The target is the HicA-like toxin of a bacterial HicAB toxin-antitoxin system: MSFKYNAHTLSAIEKLLQEAGYQIRYEKGNFQSGYCIIEERKVVVMNKFLNTESRINVLIDILQGLTIVETDLSPASQKYYRLIQAAVSTPSDHSSETEVES

The starting design is a minibinder of 84 residues: GIDYRNAPIAVLQSNKELRGKDVTATIDASKLEDEEYEDSPGLLDRATLKATLTVDGKEVERDVTVFVYPDKKGNYFLKVALNQ

The site consists mostly of target strands and their connecting loops. The target offers nonpolar side chains at Cys36, Ile38, Val43 and Val45, a loop carrying Asn30, Phe31 and Gln32, and charged residues including Arg25, Glu27, Lys28 and Arg41. All structures and outcomes here are computed, with no experimental confirmation. Each step edits the incumbent, the best binder design so far, and is compared with it.

What happens on changing threonine 65 to leucine and lysine 72 to glutamate, when Thr65 only grazes target Asn30 and Phe31, and Lys72 only grazes target Arg41? The result is expected to be a weaker binder. Leu65 packs against target Gly29 and Phe31, but Glu72 finds no steady partner, and binder Gln84 loses its backbone hydrogen bond with target Asn30. The new packing may disturb the fit along this loop.

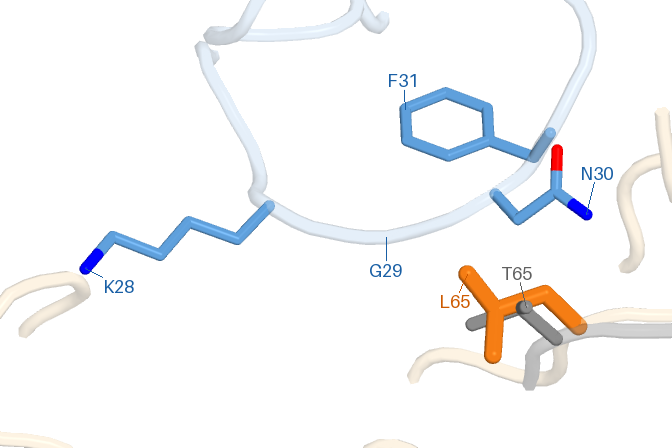
Threonine 65 to leucine is shown by target Lys28 through Phe31, with the old side chain gray, the new one orange and target residues blue. Here and below, any dashes link polar atoms that lie close in one sampled model; the text goes by what most predictions agree on, which may be fewer bonds.

How does the design fare with isoleucine 2 to leucine, valine 11 to alanine, leucine 12 to phenylalanine and glutamine 84 to asparagine? Ile2 has no lasting target contact, and Val11 skims target Tyr35 and Cys36. Leu12 lies on target Gly34, Tyr35, Cys36 and Val45, while Gln84 holds target Asn30 and Phe31. Weaker binding is expected. Asn84 keeps its hold, but Phe12 packs against only target Cys36 and Val45, suggesting that a flat ring fits less well than leucine.

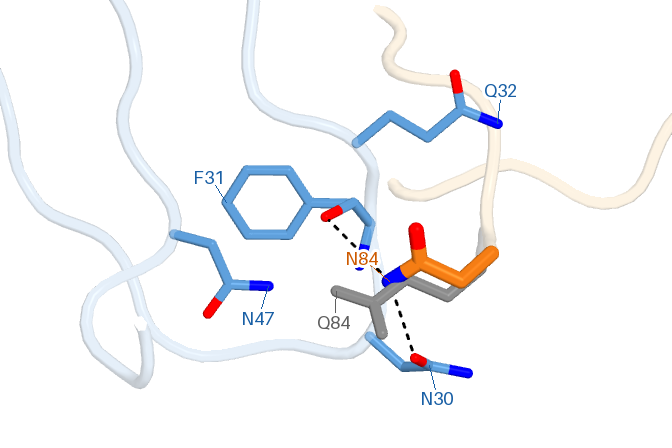
Glutamine 84 to asparagine is shown with target Asn30, Phe31, Gln32 and Asn47.

What about glutamine 13 to proline, in a binder loop where Gln13 rests on target Tyr35 and pairs with its backbone? This is expected to be a much weaker binder, with no reliable placement on the target. Proline lacks an amide hydrogen and restricts backbone shape, so it probably disrupts the pairing.

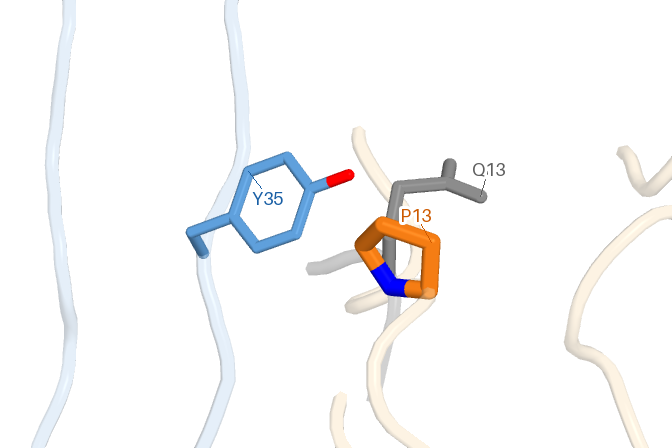
Glutamine 13 to proline appears beside target Tyr35.

Binder Tyr69, on a strand, lies against target Arg25 and hydrogen bonds to both it and target Glu27. What comes of changing tyrosine 69 to phenylalanine? Binding is expected to be about the same, and the incumbent stays. Phe69 keeps the packing without the hydrogen bonds, and binder Arg46 loses its salt bridge to target Glu27. Those polar links appear dispensable.

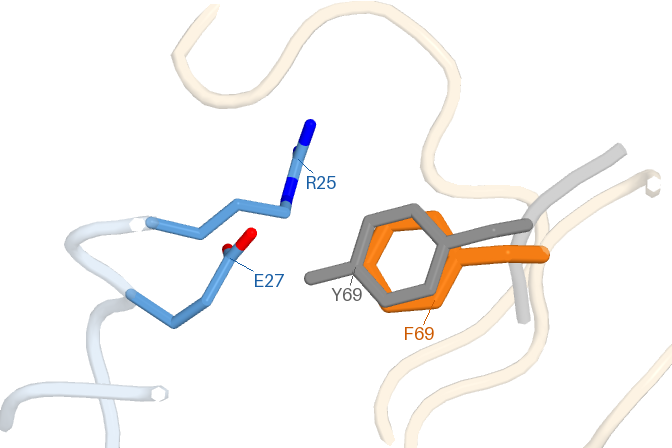
Tyrosine 69 to phenylalanine is drawn with target Arg25 and Glu27.

What if one step combines proline 8 to isoleucine, alanine 10 to valine, serine 40 to aspartate and tyrosine 69 to tryptophan? Pro8 sits on target Ile38 and Glu39, and Ala10 on target Cys36 and Ile38, while Ser40 and Tyr69 hydrogen bond to target Arg25 and Glu27. A far weaker binder is expected, and its position is uncertain. Added bulk could be responsible, as could a negative charge near target Glu27.

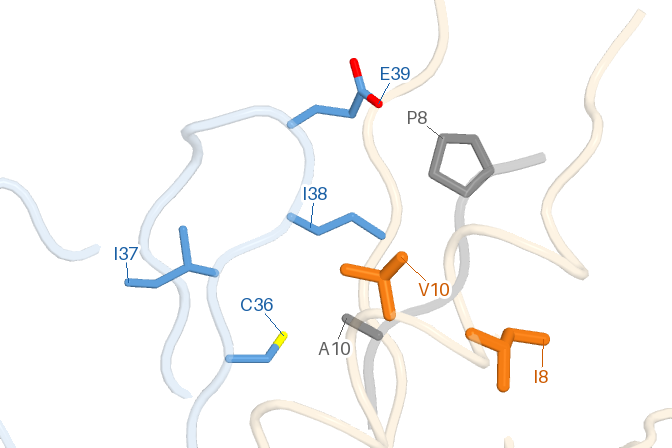
Alanine 10 to valine and proline 8 to isoleucine are laid onto the earlier pose by target Cys36 through Glu39.

And alanine 10 to leucine alone, where a binder strand meets target Cys36 and Ile38? The variant is expected to bind much more weakly. Leu10 retains only Ile38 of that pair, and binder Pro8, Ser14 and Phe77 lose their packing on target Ile38, Gln32 and Arg41, respectively. There seems to be room for a methyl group, while a larger side chain wedges the surfaces apart.

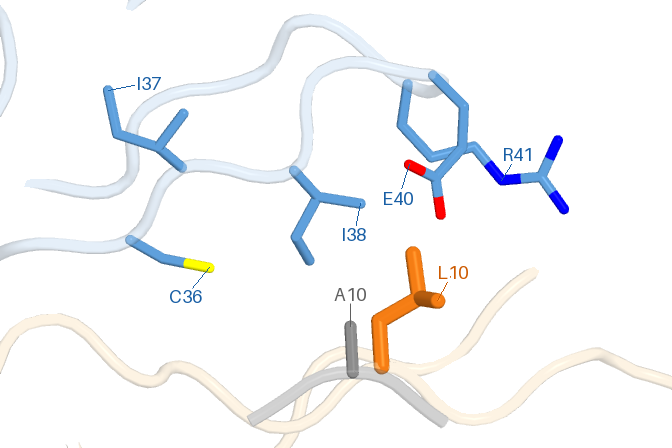
Alanine 10 to leucine is shown among target Cys36, Ile37, Ile38, Glu40 and Arg41.

What follows from serine 14 to asparagine, serine 40 to tyrosine, alanine 81 to threonine and asparagine 83 to leucine? Ser14 and Asn83 contact target Gln32, Ser40 bonds to target Arg25 and Glu27, and Ala81 touches target Phe31. The combination is expected to be a much weaker binder and cannot be placed with confidence. Enlarging three small interface residues may cause crowding, though no single edit can be blamed.

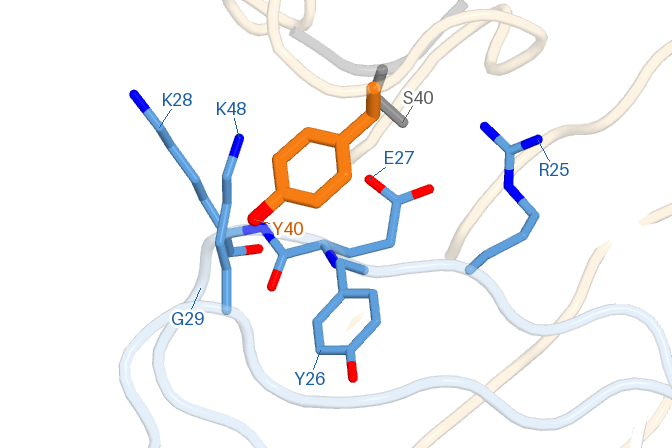
Serine 40 to tyrosine is overlaid on the earlier pose near target Arg25 through Gly29 and Lys48.

How do leucine 12 to glutamate and tyrosine 69 to glycine play out, given that Leu12 covers target Gly34 through Cys36 and Val45, and Tyr69 engages target Arg25 and Glu27? Far weaker binding is expected, and no dependable arrangement emerges. Glutamate brings charge to a nonpolar patch, while glycine removes a ring and may loosen its strand. Either could be costly.

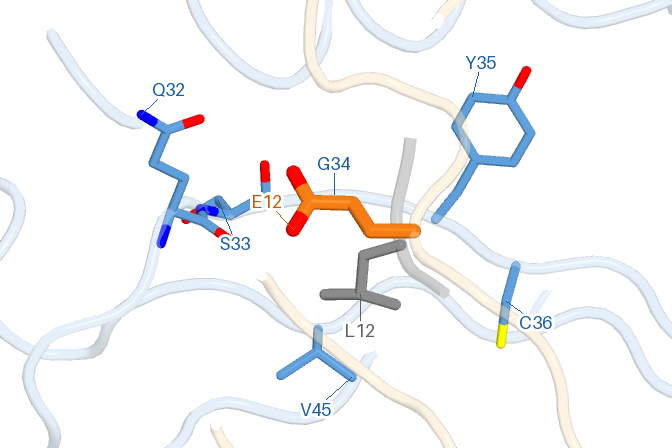
Leucine 12 to glutamate appears with target Gln32 through Cys36 and Val45.

Target Gln32 hydrogen bonds to binder Asn15 and pairs with the backbone of binder Leu82. What is the effect of asparagine 15 to tyrosine with leucine 82 to tyrosine? The design is expected to be a much weaker binder, with its contacts unresolved. Two large rings may be hard to accommodate around this target loop.

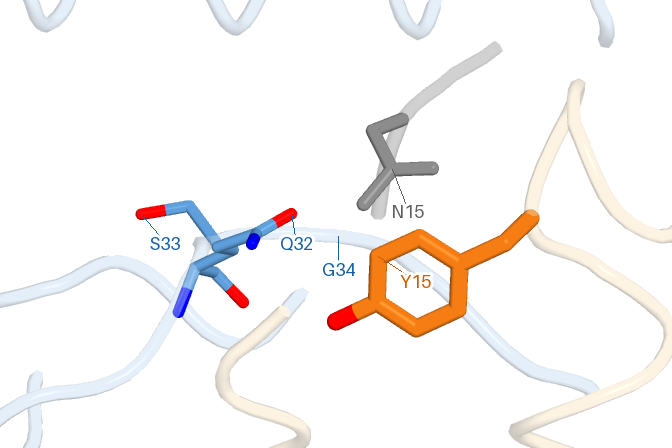
Asparagine 15 to tyrosine is superimposed on the earlier pose beside target Gln32, Ser33 and Gly34.

What does glutamine 84 to asparagine do by itself, where the binder's tail packs and hydrogen bonds with target Asn30 and Phe31? It is expected to give a comparable binder, and is not adopted. Asn84 preserves those contacts and adds a hydrogen bond to target Asn30, while binder Arg46 loses its salt bridge. This points to the other three edits in the second step, plausibly Phe12, as the source of that setback.

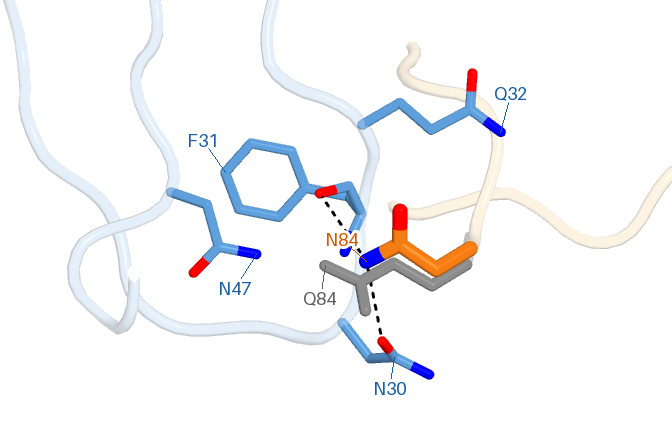
Glutamine 84 to asparagine is drawn beside target Asn30, Phe31, Gln32 and Asn47.

Where do asparagine 15 to leucine and leucine 78 to tryptophan lead, when Asn15 bonds to target Gln32 and Leu78 just brushes target Ile38? They are expected to make a far weaker binder, without a settled position. Leucine's side chain cannot hydrogen bond, and tryptophan might distort the binder strand on which its neighbours meet the target.

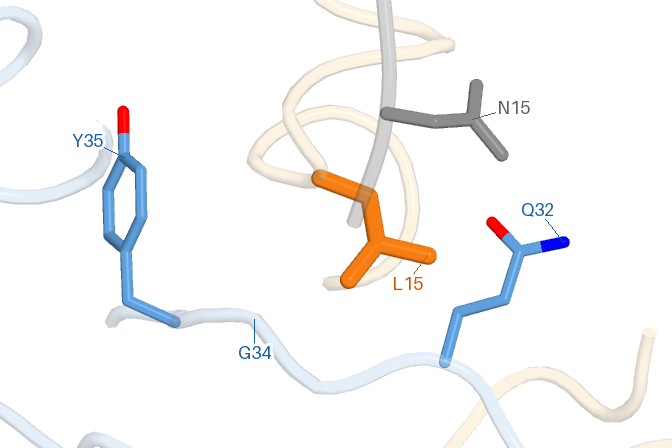
Asparagine 15 to leucine is laid onto the earlier pose with target Gln32, Gly34 and Tyr35.

What of phenylalanine 67 to histidine, on a binder strand where the ring lies against target Glu27 and Phe31? Binding is expected to be much weaker. His67 keeps only Phe31 of the two, binder Pro41 loses its backbone hydrogen bond to target Arg25, and binder Phe77 comes off target Arg41. The larger, less polar ring probably helps seat the surrounding interface.

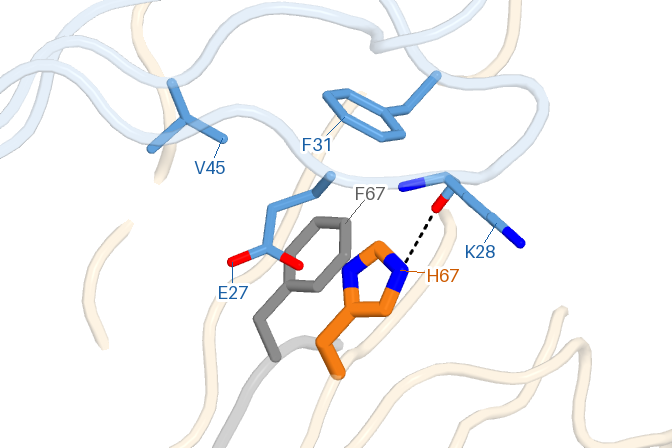
Phenylalanine 67 to histidine is shown with target Glu27, Lys28, Phe31 and Val45.

How does the design respond to leucine 12 to isoleucine, arginine 19 to lysine, arginine 46 to lysine and leucine 82 to arginine? Leu12 covers the patch around target Cys36, Arg19 and Arg46 form salt bridges with target Asp61 and Glu27, respectively, and Leu82 pairs with target Gln32. A much weaker binder is expected, with no trustworthy placement. Isoleucine branches closer to the backbone and lysine has less reach than arginine, so even these mild swaps could matter, as could the new charge at position 82.

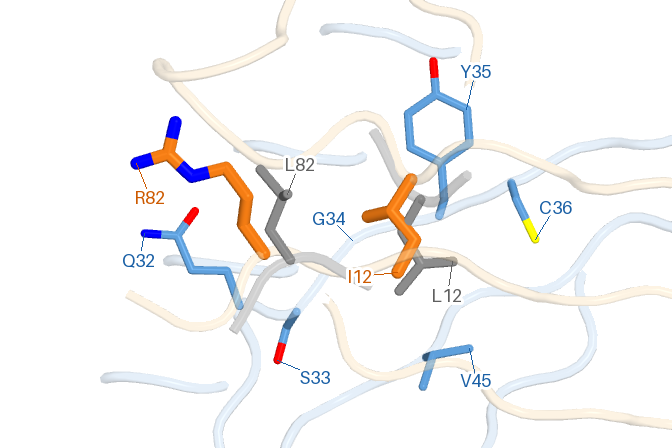
Leucine 12 to isoleucine and leucine 82 to arginine appear with target Gln32 through Cys36 and Val45.

What results from isoleucine 9 to leucine, threonine 48 to aspartate, lysine 58 to valine and phenylalanine 77 to tyrosine, all on binder strands? Ile9 grazes target Ile38, Thr48 and Lys58 have no steady target partners, and Phe77 rests on target Ile38 and Arg41. This is expected to be a stronger binder, and all four edits enter the incumbent. Tyr77 keeps the packing and adds a hydrogen bond to target Arg41, the other three gain no contacts, and binder Arg46 loses its salt bridge. The hydroxyl is a plausible contributor, but its effect is not isolated.

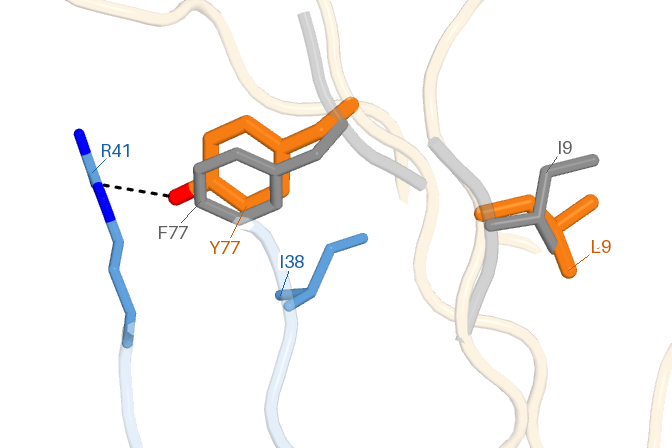
Phenylalanine 77 to tyrosine and isoleucine 9 to leucine are drawn with target Ile38 and Arg41.

In a binder loop, Asp39 forms a salt bridge with target Lys28 and a backbone hydrogen bond to target Lys48, while Leu43 skims target Arg25 and Glu27. What happens with aspartate 39 to tryptophan and leucine 43 to tyrosine? The pair is expected to weaken binding. Neither ring holds a target contact, and binder Ser40 and Pro41 lose their hydrogen bonds to the target. The loop seems to lose its anchoring.

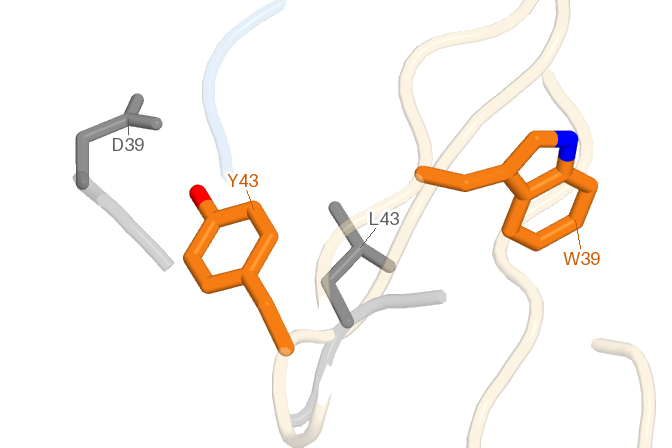
Aspartate 39 to tryptophan and leucine 43 to tyrosine are shown with the old binder laid onto the new pose.

What about glutamine 13 to leucine with glutamine 84 to threonine? Gln13 pairs with the backbone of target Tyr35, and Gln84 with that of target Asn30, also touching target Phe31 and Gln32. The variant is expected to be a far weaker binder, and its placement is unclear. Both new residues can still make backbone bonds in principle, so the old side chains may help position those bonds.

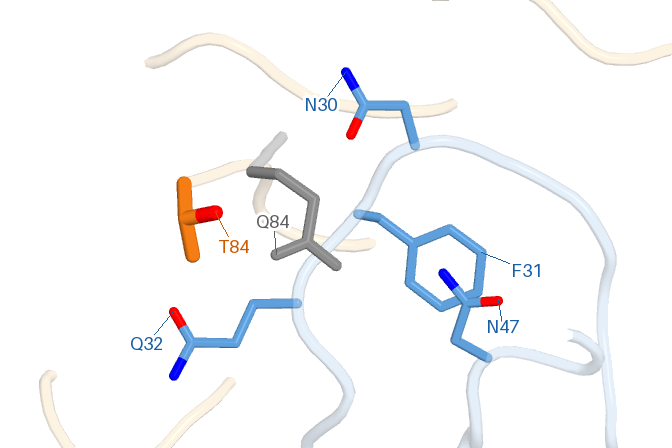
Glutamine 84 to threonine appears beside target Asn30, Phe31, Gln32 and Asn47.

What comes of valine 55 to isoleucine and asparagine 75 to lysine, at two strand positions without lasting target contacts? A stronger binder is expected, and both edits are carried forward. Neither new residue engages the target, but binder Asp71 gains a salt bridge with target Arg41 while also nearing the like charge of target Glu39. The benefit may be indirect, since the contacts do not clearly explain it.

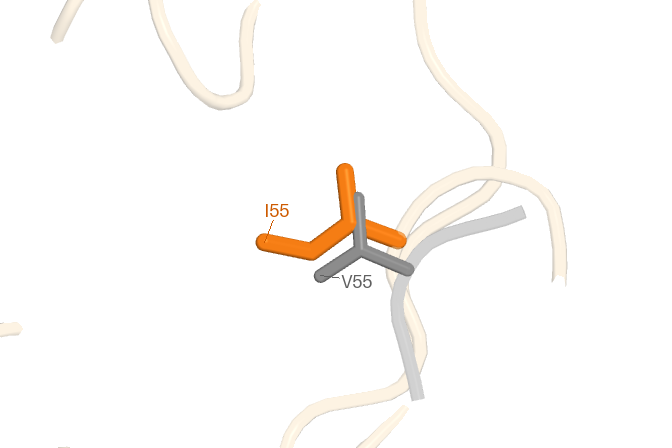
Valine 55 to isoleucine is shown with no target residue close enough to draw.

How do leucine 43 to lysine and arginine 46 to glutamate fare, when Leu43 lightly touches target Arg25 and Glu27, and Arg46 lies against target Lys28? Together they are expected to make a weaker binder. Lys43 forms a salt bridge with target Glu27, but Glu46 puts a negative charge near that same residue, and binder Asp39 loses its packing on target Lys28. Repulsion and lost packing probably outweigh the new bridge.

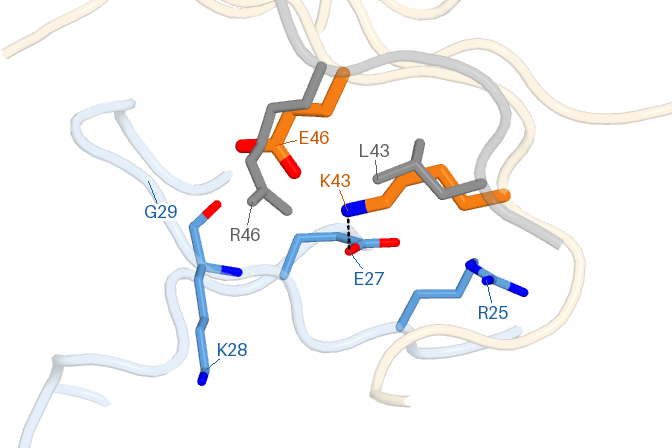
Arginine 46 to glutamate and leucine 43 to lysine are drawn with target Arg25, Glu27, Lys28 and Gly29.

And lysine 79 to isoleucine, on a binder strand where Lys79 lies across target Cys36 and Val43? This is expected to be a stronger binder, and it becomes the incumbent. Ile79 keeps both contacts and adds target Val45, while binder Leu12 gains packing on target Ser33 and binder Leu43 on target Glu27. A branched hydrocarbon likely suits this nonpolar patch better than a charged side chain does.

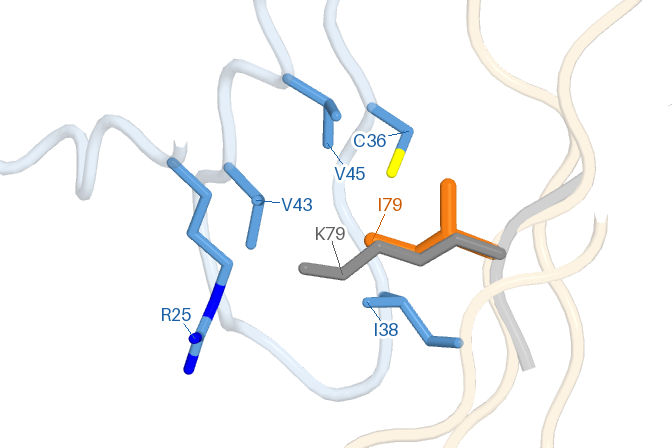
Lysine 79 to isoleucine is shown among target Arg25, Cys36, Ile38, Val43 and Val45.

The best design overall carries Leu9, Asp48, Ile55, Val58, Lys75, Tyr77 and Ile79. Its interface is confidently modelled, and it is expected to be a much stronger binder than the starting design.

Its sequence is: GIDYRNAPLAVLQSNKELRGKDVTATIDASKLEDEEYEDSPGLLDRADLKATLTIDGVEVERDVTVFVYPDKKGKYYLIVALNQ

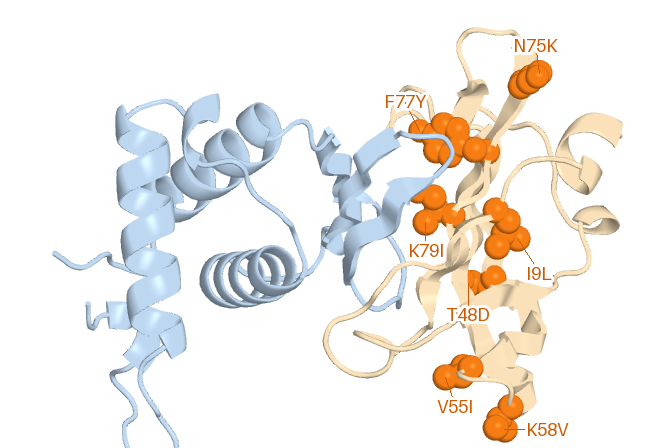
The whole final complex is shown with the target pale blue, the binder pale orange and side chains that differ from the start as orange spheres.

For this target, the predictions favor closely fitted nonpolar cover over its Cys36, Ile38, Val43 and Val45. On the binder, that means a small alanine at 10, leucine at 12, isoleucine at 79 and an aromatic ring at 77, whose packing persists in the final design although its hydrogen bond does not. They also favor binder Phe67 against target Glu27 and Phe31, and backbone pairing from binder positions 13, 82 and 84 to target Tyr35, Gln32 and Asn30, respectively. Binder position 69 accepts tyrosine or phenylalanine, and 84 accepts glutamine or asparagine.

The clearest things to avoid in the binder are bulk at 10, proline at 13 and histidine at 67. With less certainty, because the edits come in groups, the predictions also favor keeping short polar side chains at binder positions 15, 39 and 40, keeping charge off the nonpolar patch, and adding no acidic residue beside target Glu27.